# Mutating a minibinder against a cupin domain-containing protein

The target is a cupin domain-containing protein from Gammaproteobacteria.

Target sequence: MTVIIKRQATPEEQQASQHWALWESGETDRFAYQYDQDVQFVVQSGEAVIHSPGNPPVAIAAGNHVTIRKGVDGLWAIRTPVVNRYQYL

Starting binder: NPQPEPPMSPEAEALLKELFAVDEDVHNKYEPSEKMIKEIYVLFVKFLTAFKAFNKSKGGEEKAKEAVLMAAAKEFLALLKKQKAELAAKAALQ

In silico complex, binder last:
């Protein structure tokens, strides 16, 4: 089962995501976050790689839609400051 | 939400940067075996545990926690380099 799903966001998703919560990485270069709920987000700007045990690393960039399933223990490596619009599912 | 982490030494920063780069090479340039994936899992969990402990460190324990993190990262990197070399050698025979 793929637990981090990346694809290009559709125009409809880009529009809908404008109502979702805003998240910014700021000056953080890396952080760990354990997901206790499914989440989806659209990357507004920036680039990062999401690492997690048991899964291949997933590179994300502006325009990507990403779903992360509950149970993922993620480590984000930020390449350029990231801004996301996210929603828990 | 991310939290500010304690600053790392330049040596630790360079080590983690290399670790992530080699990990991406193993997964993106090659097809690691099921055995290799299980080996990665074990060391990644150990590394991630040390990383979280470093992030939570306070009251002068940052240096000790950083040393534990660096040791775990070095062990993980050594595994990844060995696996990458094996995968590259196998690919060269194709």
């Amino acid at each position: 089962m793929t637990v981090i799903i990346k694809r290009q966001a559709t125009p409809e998703e880009q529009q809908a995501s404008q109502h979702w919560a805003l998240w910014e990485s700021g000056e953080t270069d890396r952080f760990a976050y354990q997901y206790d709920q499914d989440v989806q987000f659209v990357v507004q700007s920036g680039e990062a790689v999401i690492h997690s045990p048991g899964n291949p690393p997933v590179a994300i960039a502006a325009g990507n839609h990403v779903t992360i399933r509950k149970g993922v223990d993620g480590l984000w490596a930020i390449r350029t400051p990231v801004v996301n619009r996210y929603q828990y599912l | 939400n991310p939290q500010p982490e304690p600053p790392m030494s330049p040596e630790a920063e360079a080590l983690l940067k290399e670790l992530f780069a080699v990990d991406e090479d193993v997964h993106n340039k090659y097809e690691p075996s099921e055995k290799m994936i299980k080996e990665i899992y074990v060391l990644f969990v150990k590394f991630l545990t040390a990383f979280k402990a470093f992030n939570k460190s306070k009251g002068g324990e940052e240096k000790a926690k950083e040393a534990v993190l660096m040791a775990a990262a070095k062990e993980f990197l050594a595994l990844l380099k060995k696996q990458k070399a094996e995968l590259a050698a196998k690919a060269a025979l194709q």

Nothing here is measured in a lab: the structures are computed, and each outcome is a model's judgment of the interface.

## The binder's second and third helices

Step 1 mutates K to G at position 52, in helix 2, where lysine touches target A32 and forms a salt bridge with target D73. True or false: the mutant is expected to bind less well than the starting design, our first baseline.

Prediction: True, far less well. The model cannot place the binder confidently. Losing the salt bridge and putting flexible glycine in a helix may both contribute.

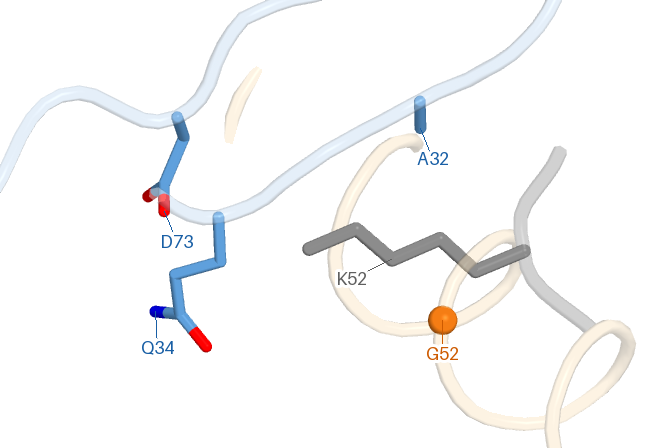
K to G at position 52, with the old side chain gray, the new residue orange, and target A32, Q34 and D73 blue. Each close-up shows one of several predicted models, with close polar atoms joined by dashes; the text counts only contacts that most of the models share.

Step 2 mutates F to W at position 76, a helix 3 site with no lasting target contact. Does this do anything to binding?

Prediction: Yes, it weakens it greatly. Tryptophan makes no lasting contact either, so the cause is unclear; its larger ring may disturb the binder's own packing.

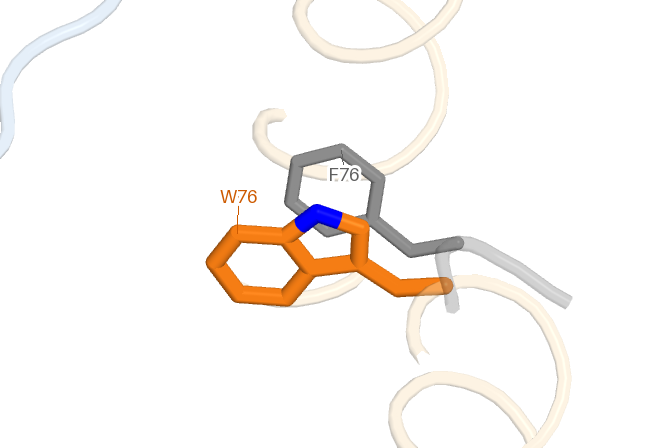
F to W at position 76, with no target residue close enough to draw.

Step 3 mutates I to E at position 37, in helix 2, where isoleucine does not consistently reach the target. Is binding tightened or loosened?

Prediction: Tightened, by the look of it, and E37 joins the baseline. Glutamate finds no steady partner, and binder F44 loses target L75, so the contacts do not explain the gain.

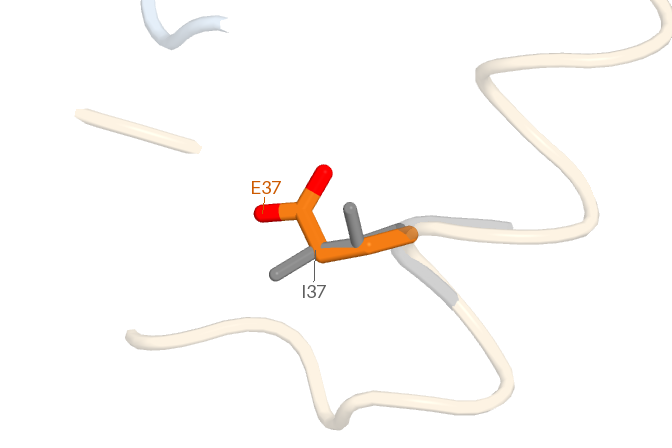
I to E at position 37, with no target residue in drawing range.

## Helix 1 and the target's arginines

Step 4 mutates E to S at position 24. The glutamate lies against target V49, H51 and P57 and pairs with R79. True or false: the binder no longer binds as well as the baseline.

Prediction: True, by a wide margin. Serine only hydrogen-bonds to target R79, which probably cannot replace both the salt bridge and the packing.

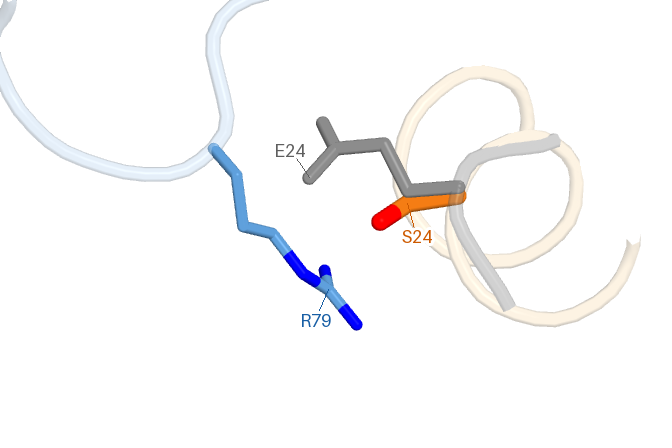
E to S at position 24 beside target R79, with the old binder overlaid on the new pose.

Step 5 mutates E to R at position 13. The glutamate forms a salt bridge with target R30 but sits near negatively charged D29. Does reversing the charge affect binding at all?

Prediction: Yes, it weakens it. Arginine pairs with target D29 but lies against positively charged R30, suggesting that R30 is the more important charge to complement.

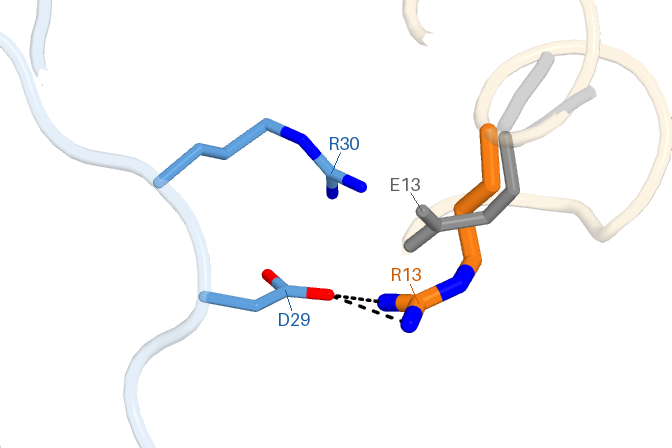
E to R at position 13, with target D29 and R30.

Step 6 mutates E to T at position 24, again replacing the glutamate that meets target V49, H51, P57 and R79. Does binding tighten or loosen?

Prediction: It tightens greatly, and T24 is carried forward. The pose shifts, and threonine nestles against target V49, A77 and R79, with a backbone-mediated hydrogen bond to R79. Binder L16 and F20 now reach target R30. Threonine's methyl group plausibly supplies packing that serine lacks.

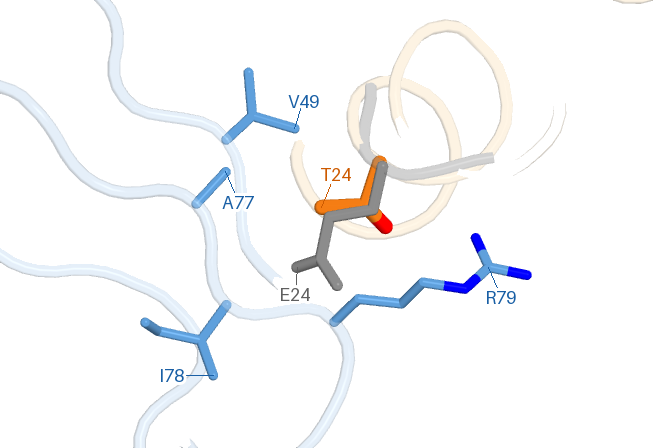
E to T at position 24, overlaid in the new pose, with target V49, A77, I78 and R79.

## Around target L75 and H51

Step 7 mutates F to I at position 51, where the binder's aromatic ring rests on target A32 and L75. True or false: binding falls below the baseline.

Prediction: True, far below. No reliable bound arrangement emerges. Isoleucine is also hydrophobic, so the ring's reach and flat shape probably matter.

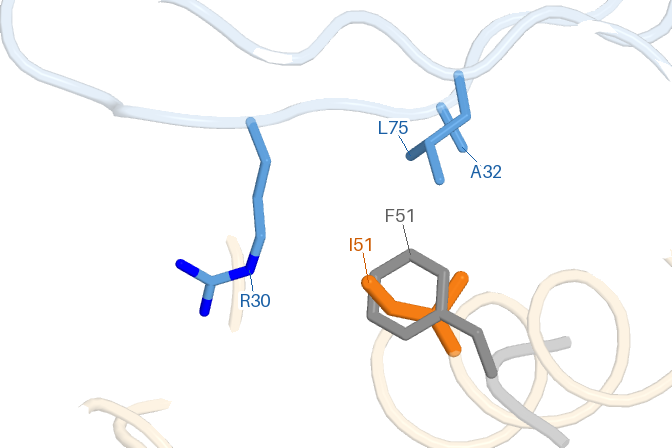
F to I at position 51, with target R30, A32 and L75.

Step 8 mutates D to E at position 23. The aspartate touches target H51 and hydrogen-bonds to it. Does one extra methylene do anything to binding?

Prediction: Yes, it weakens it sharply. Glutamate keeps the hydrogen bond and reaches target P57, but the pose shifts and binder L16 and F20 leave target R30. The longer side chain seems to displace helix 1.

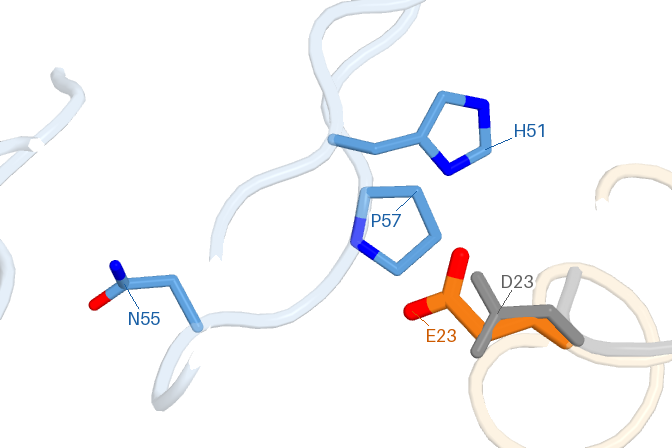
D to E at position 23, overlaid in the new pose, with target H51, N55 and P57.

Step 9 mutates L to V at position 48, where leucine leans on target P53. Is binding tightened or loosened?

Prediction: Loosened, it appears. Valine only grazes target P53 and L75, and binder F44 loses its contact with L75. Valine is probably too short to fill this space.

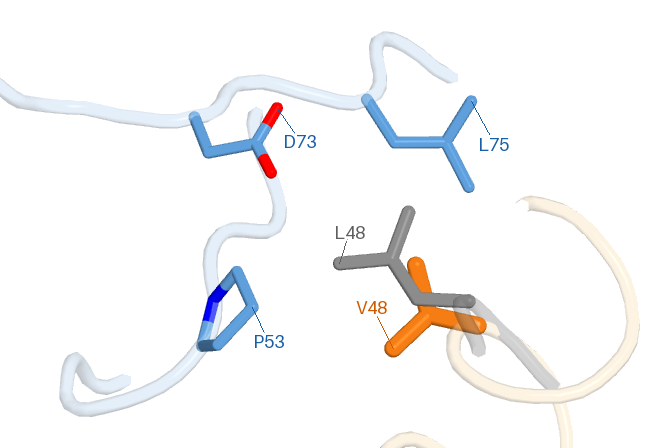
L to V at position 48, with target P53, D73 and L75.

## Helix 1 along the target's strands and P57 loop

Step 10 mutates T to V at position 24. Threonine contacts target V49, A77 and R79, with a hydrogen bond to the last. True or false: this similarly shaped residue binds less well.

Prediction: True, much less well. Valine still touches target A77 and R79 but loses V49 and the hydrogen bond, while binder N28 lets go of target A48 and R79. Taken with serine, this suggests that threonine's hydroxyl and methyl both matter.

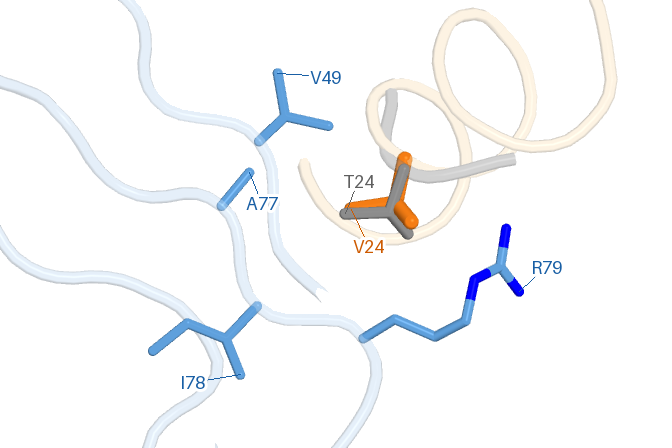
T to V at position 24, with target V49, A77, I78 and R79.

Step 11 mutates H to W at position 27, where histidine sits against target V49 and P57. Does the bigger ring change binding?

Prediction: Yes, it weakens it severely. Tryptophan lies along target loop residues N55, P56 and P57 and gives up V49, perhaps because it cannot fit where histidine does.

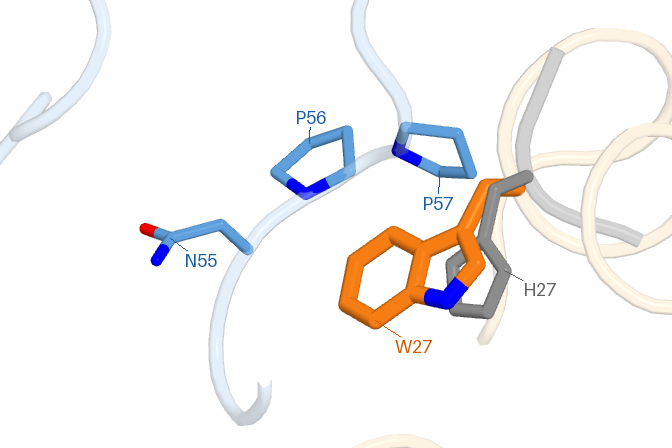
H to W at position 27, overlaid in the new pose, with target N55, P56 and P57.

Step 12 mutates F to M at position 20. The phenylalanine touches target R30, L75 and A77. Is the binder's hold tightened or loosened?

Prediction: Tightened, and M20 enters the baseline. Methionine keeps target R30 and A77 and trades L75 for D29. Its flexible chain may follow this surface better than a rigid ring.

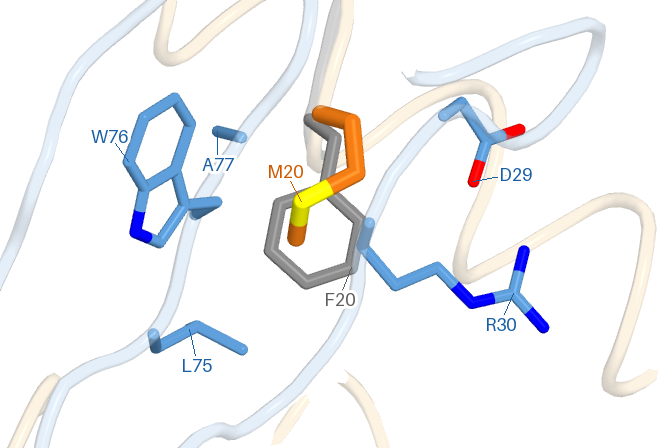
F to M at position 20, with target D29, R30, L75, W76 and A77.

Step 13 mutates H to M at position 27, removing the ring beside target V49 and P57. True or false: the mutant binds less well than the baseline.

Prediction: True, and the loss is large. Methionine keeps both contacts and adds target H51, but binder N28 loses target A48 and R79. Histidine's shape or polarity may help hold its neighbor in place.

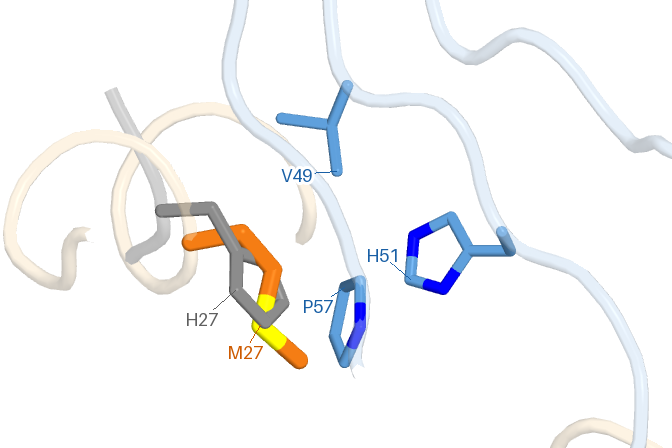
H to M at position 27, with target V49, H51 and P57.

Step 14 mutates D to L at position 23, where aspartate hydrogen-bonds to target H51. Does this make any difference to binding?

Prediction: Yes, it becomes far weaker. Leucine touches target H51 without the hydrogen bond, the pose shifts, and binder T24 leaves target V49 and A77. Given the glutamate result, this site seems to need both polarity and short reach.

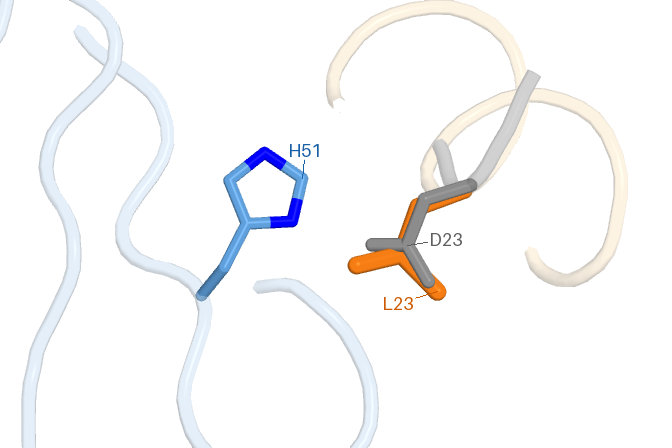
D to L at position 23, overlaid in the new pose, with target H51.

Step 15 mutates H to S at position 27, again replacing the histidine on target V49 and P57. Does binding tighten or loosen?

Prediction: It loosens. Serine retains only target P57, and binder N28 again loses target A48 and R79. Serine is probably too small to span strand and loop.

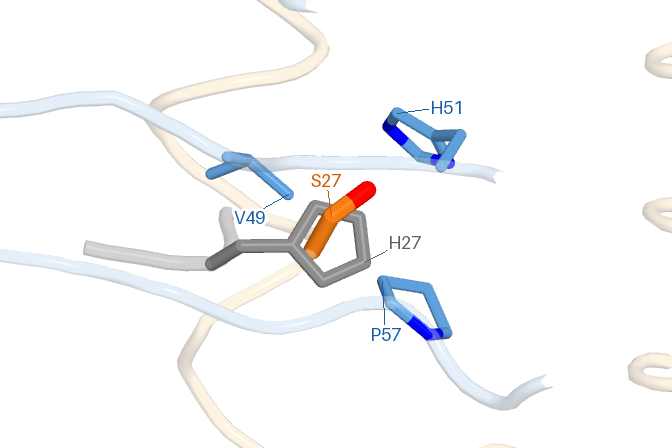
H to S at position 27, with target V49, H51 and P57.

Step 16 mutates N to T at position 28. Asparagine hydrogen-bonds to the backbone of target A48 and touches R79. True or false: binding no longer matches the baseline.

Prediction: False; it binds about as well, and the baseline keeps N28. Threonine merely brushes target V49, A59 and R79. The asparagine's contacts therefore look dispensable, and their loss alone is unlikely to explain the position 27 results.

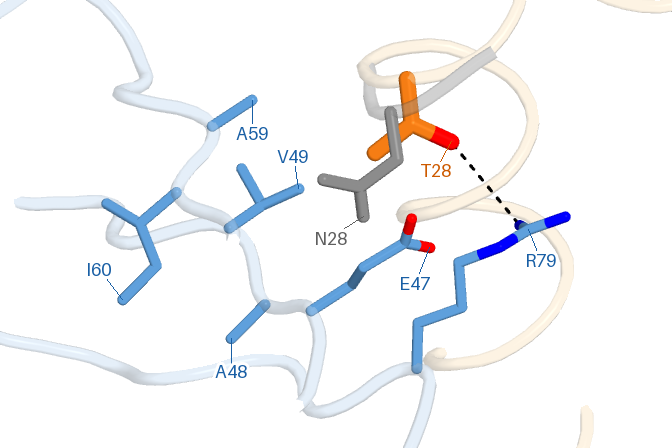
N to T at position 28, with target E47, A48, V49, A59, I60 and R79.

## The binder's N-terminal loop

Step 17 mutates N to H at position 1. Asparagine rests on target Y33 and makes a backbone-mediated hydrogen bond with it. Does this affect binding at all?

Prediction: Not really, and N1 stays. Histidine makes a backbone-to-backbone hydrogen bond with target Q34 and also hydrogen-bonds to D36. The chain end seems to exchange one set of contacts for a comparable one.

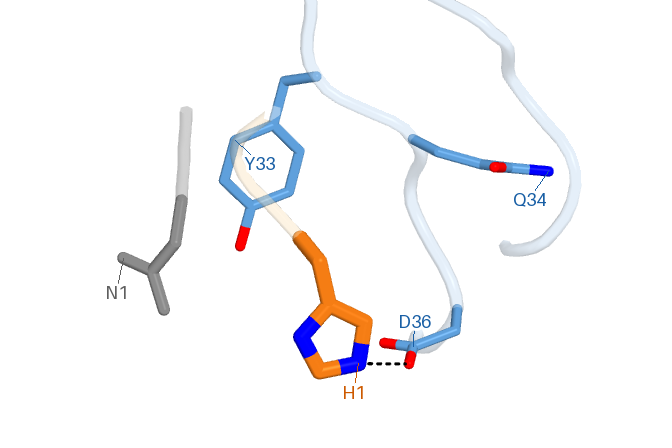
N to H at position 1, overlaid in the new pose, with target Y33, Q34 and D36.

## What the target wants from a binder

The best design carries I to E at position 37, E to T at position 24 and F to M at position 20. It is predicted to bind far better than the starting design.

Its sequence: NPQPEPPMSPEAEALLKELMAVDTDVHNKYEPSEKMEKEIYVLFVKFLTAFKAFNKSKGGEEKAKEAVLMAAAKEFLALLKKQKAELAAKAALQ

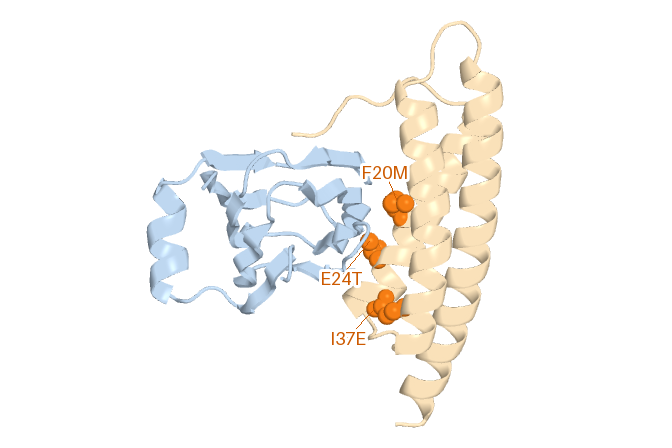
The final complex, with the target pale blue, the binder pale orange and the mutated side chains as orange spheres.

On helix 1, the predictions favor threonine at 24, small, branched and polar, against target V49, A77 and R79, and flexible methionine at 20 beside target R30 and A77. They also favor an acid at 13 for target R30, a short hydrogen-bonding aspartate at 23 for target H51, and histidine's compact ring at 27 between target V49 and P57.

On helix 2, they favor leucine's reach at 48 for target P53, an aromatic ring at 51 over target A32 and L75, and lysine at 52 opposite target D73. Glutamate is preferred at 37 for unclear reasons, though it touches target P57 in the final model. Binder Y41, F44 and F47 add aromatic contacts but remain untested.

Positions 1 and 28 each tolerate the one alternative tried. Elsewhere, the predictions argue against a positive charge at 13, longer side chains at 23, serine or valine at 24, replacing histidine at 27, trimming 48, 51 or 52, and enlarging 76, even though it makes no steady contact with the target.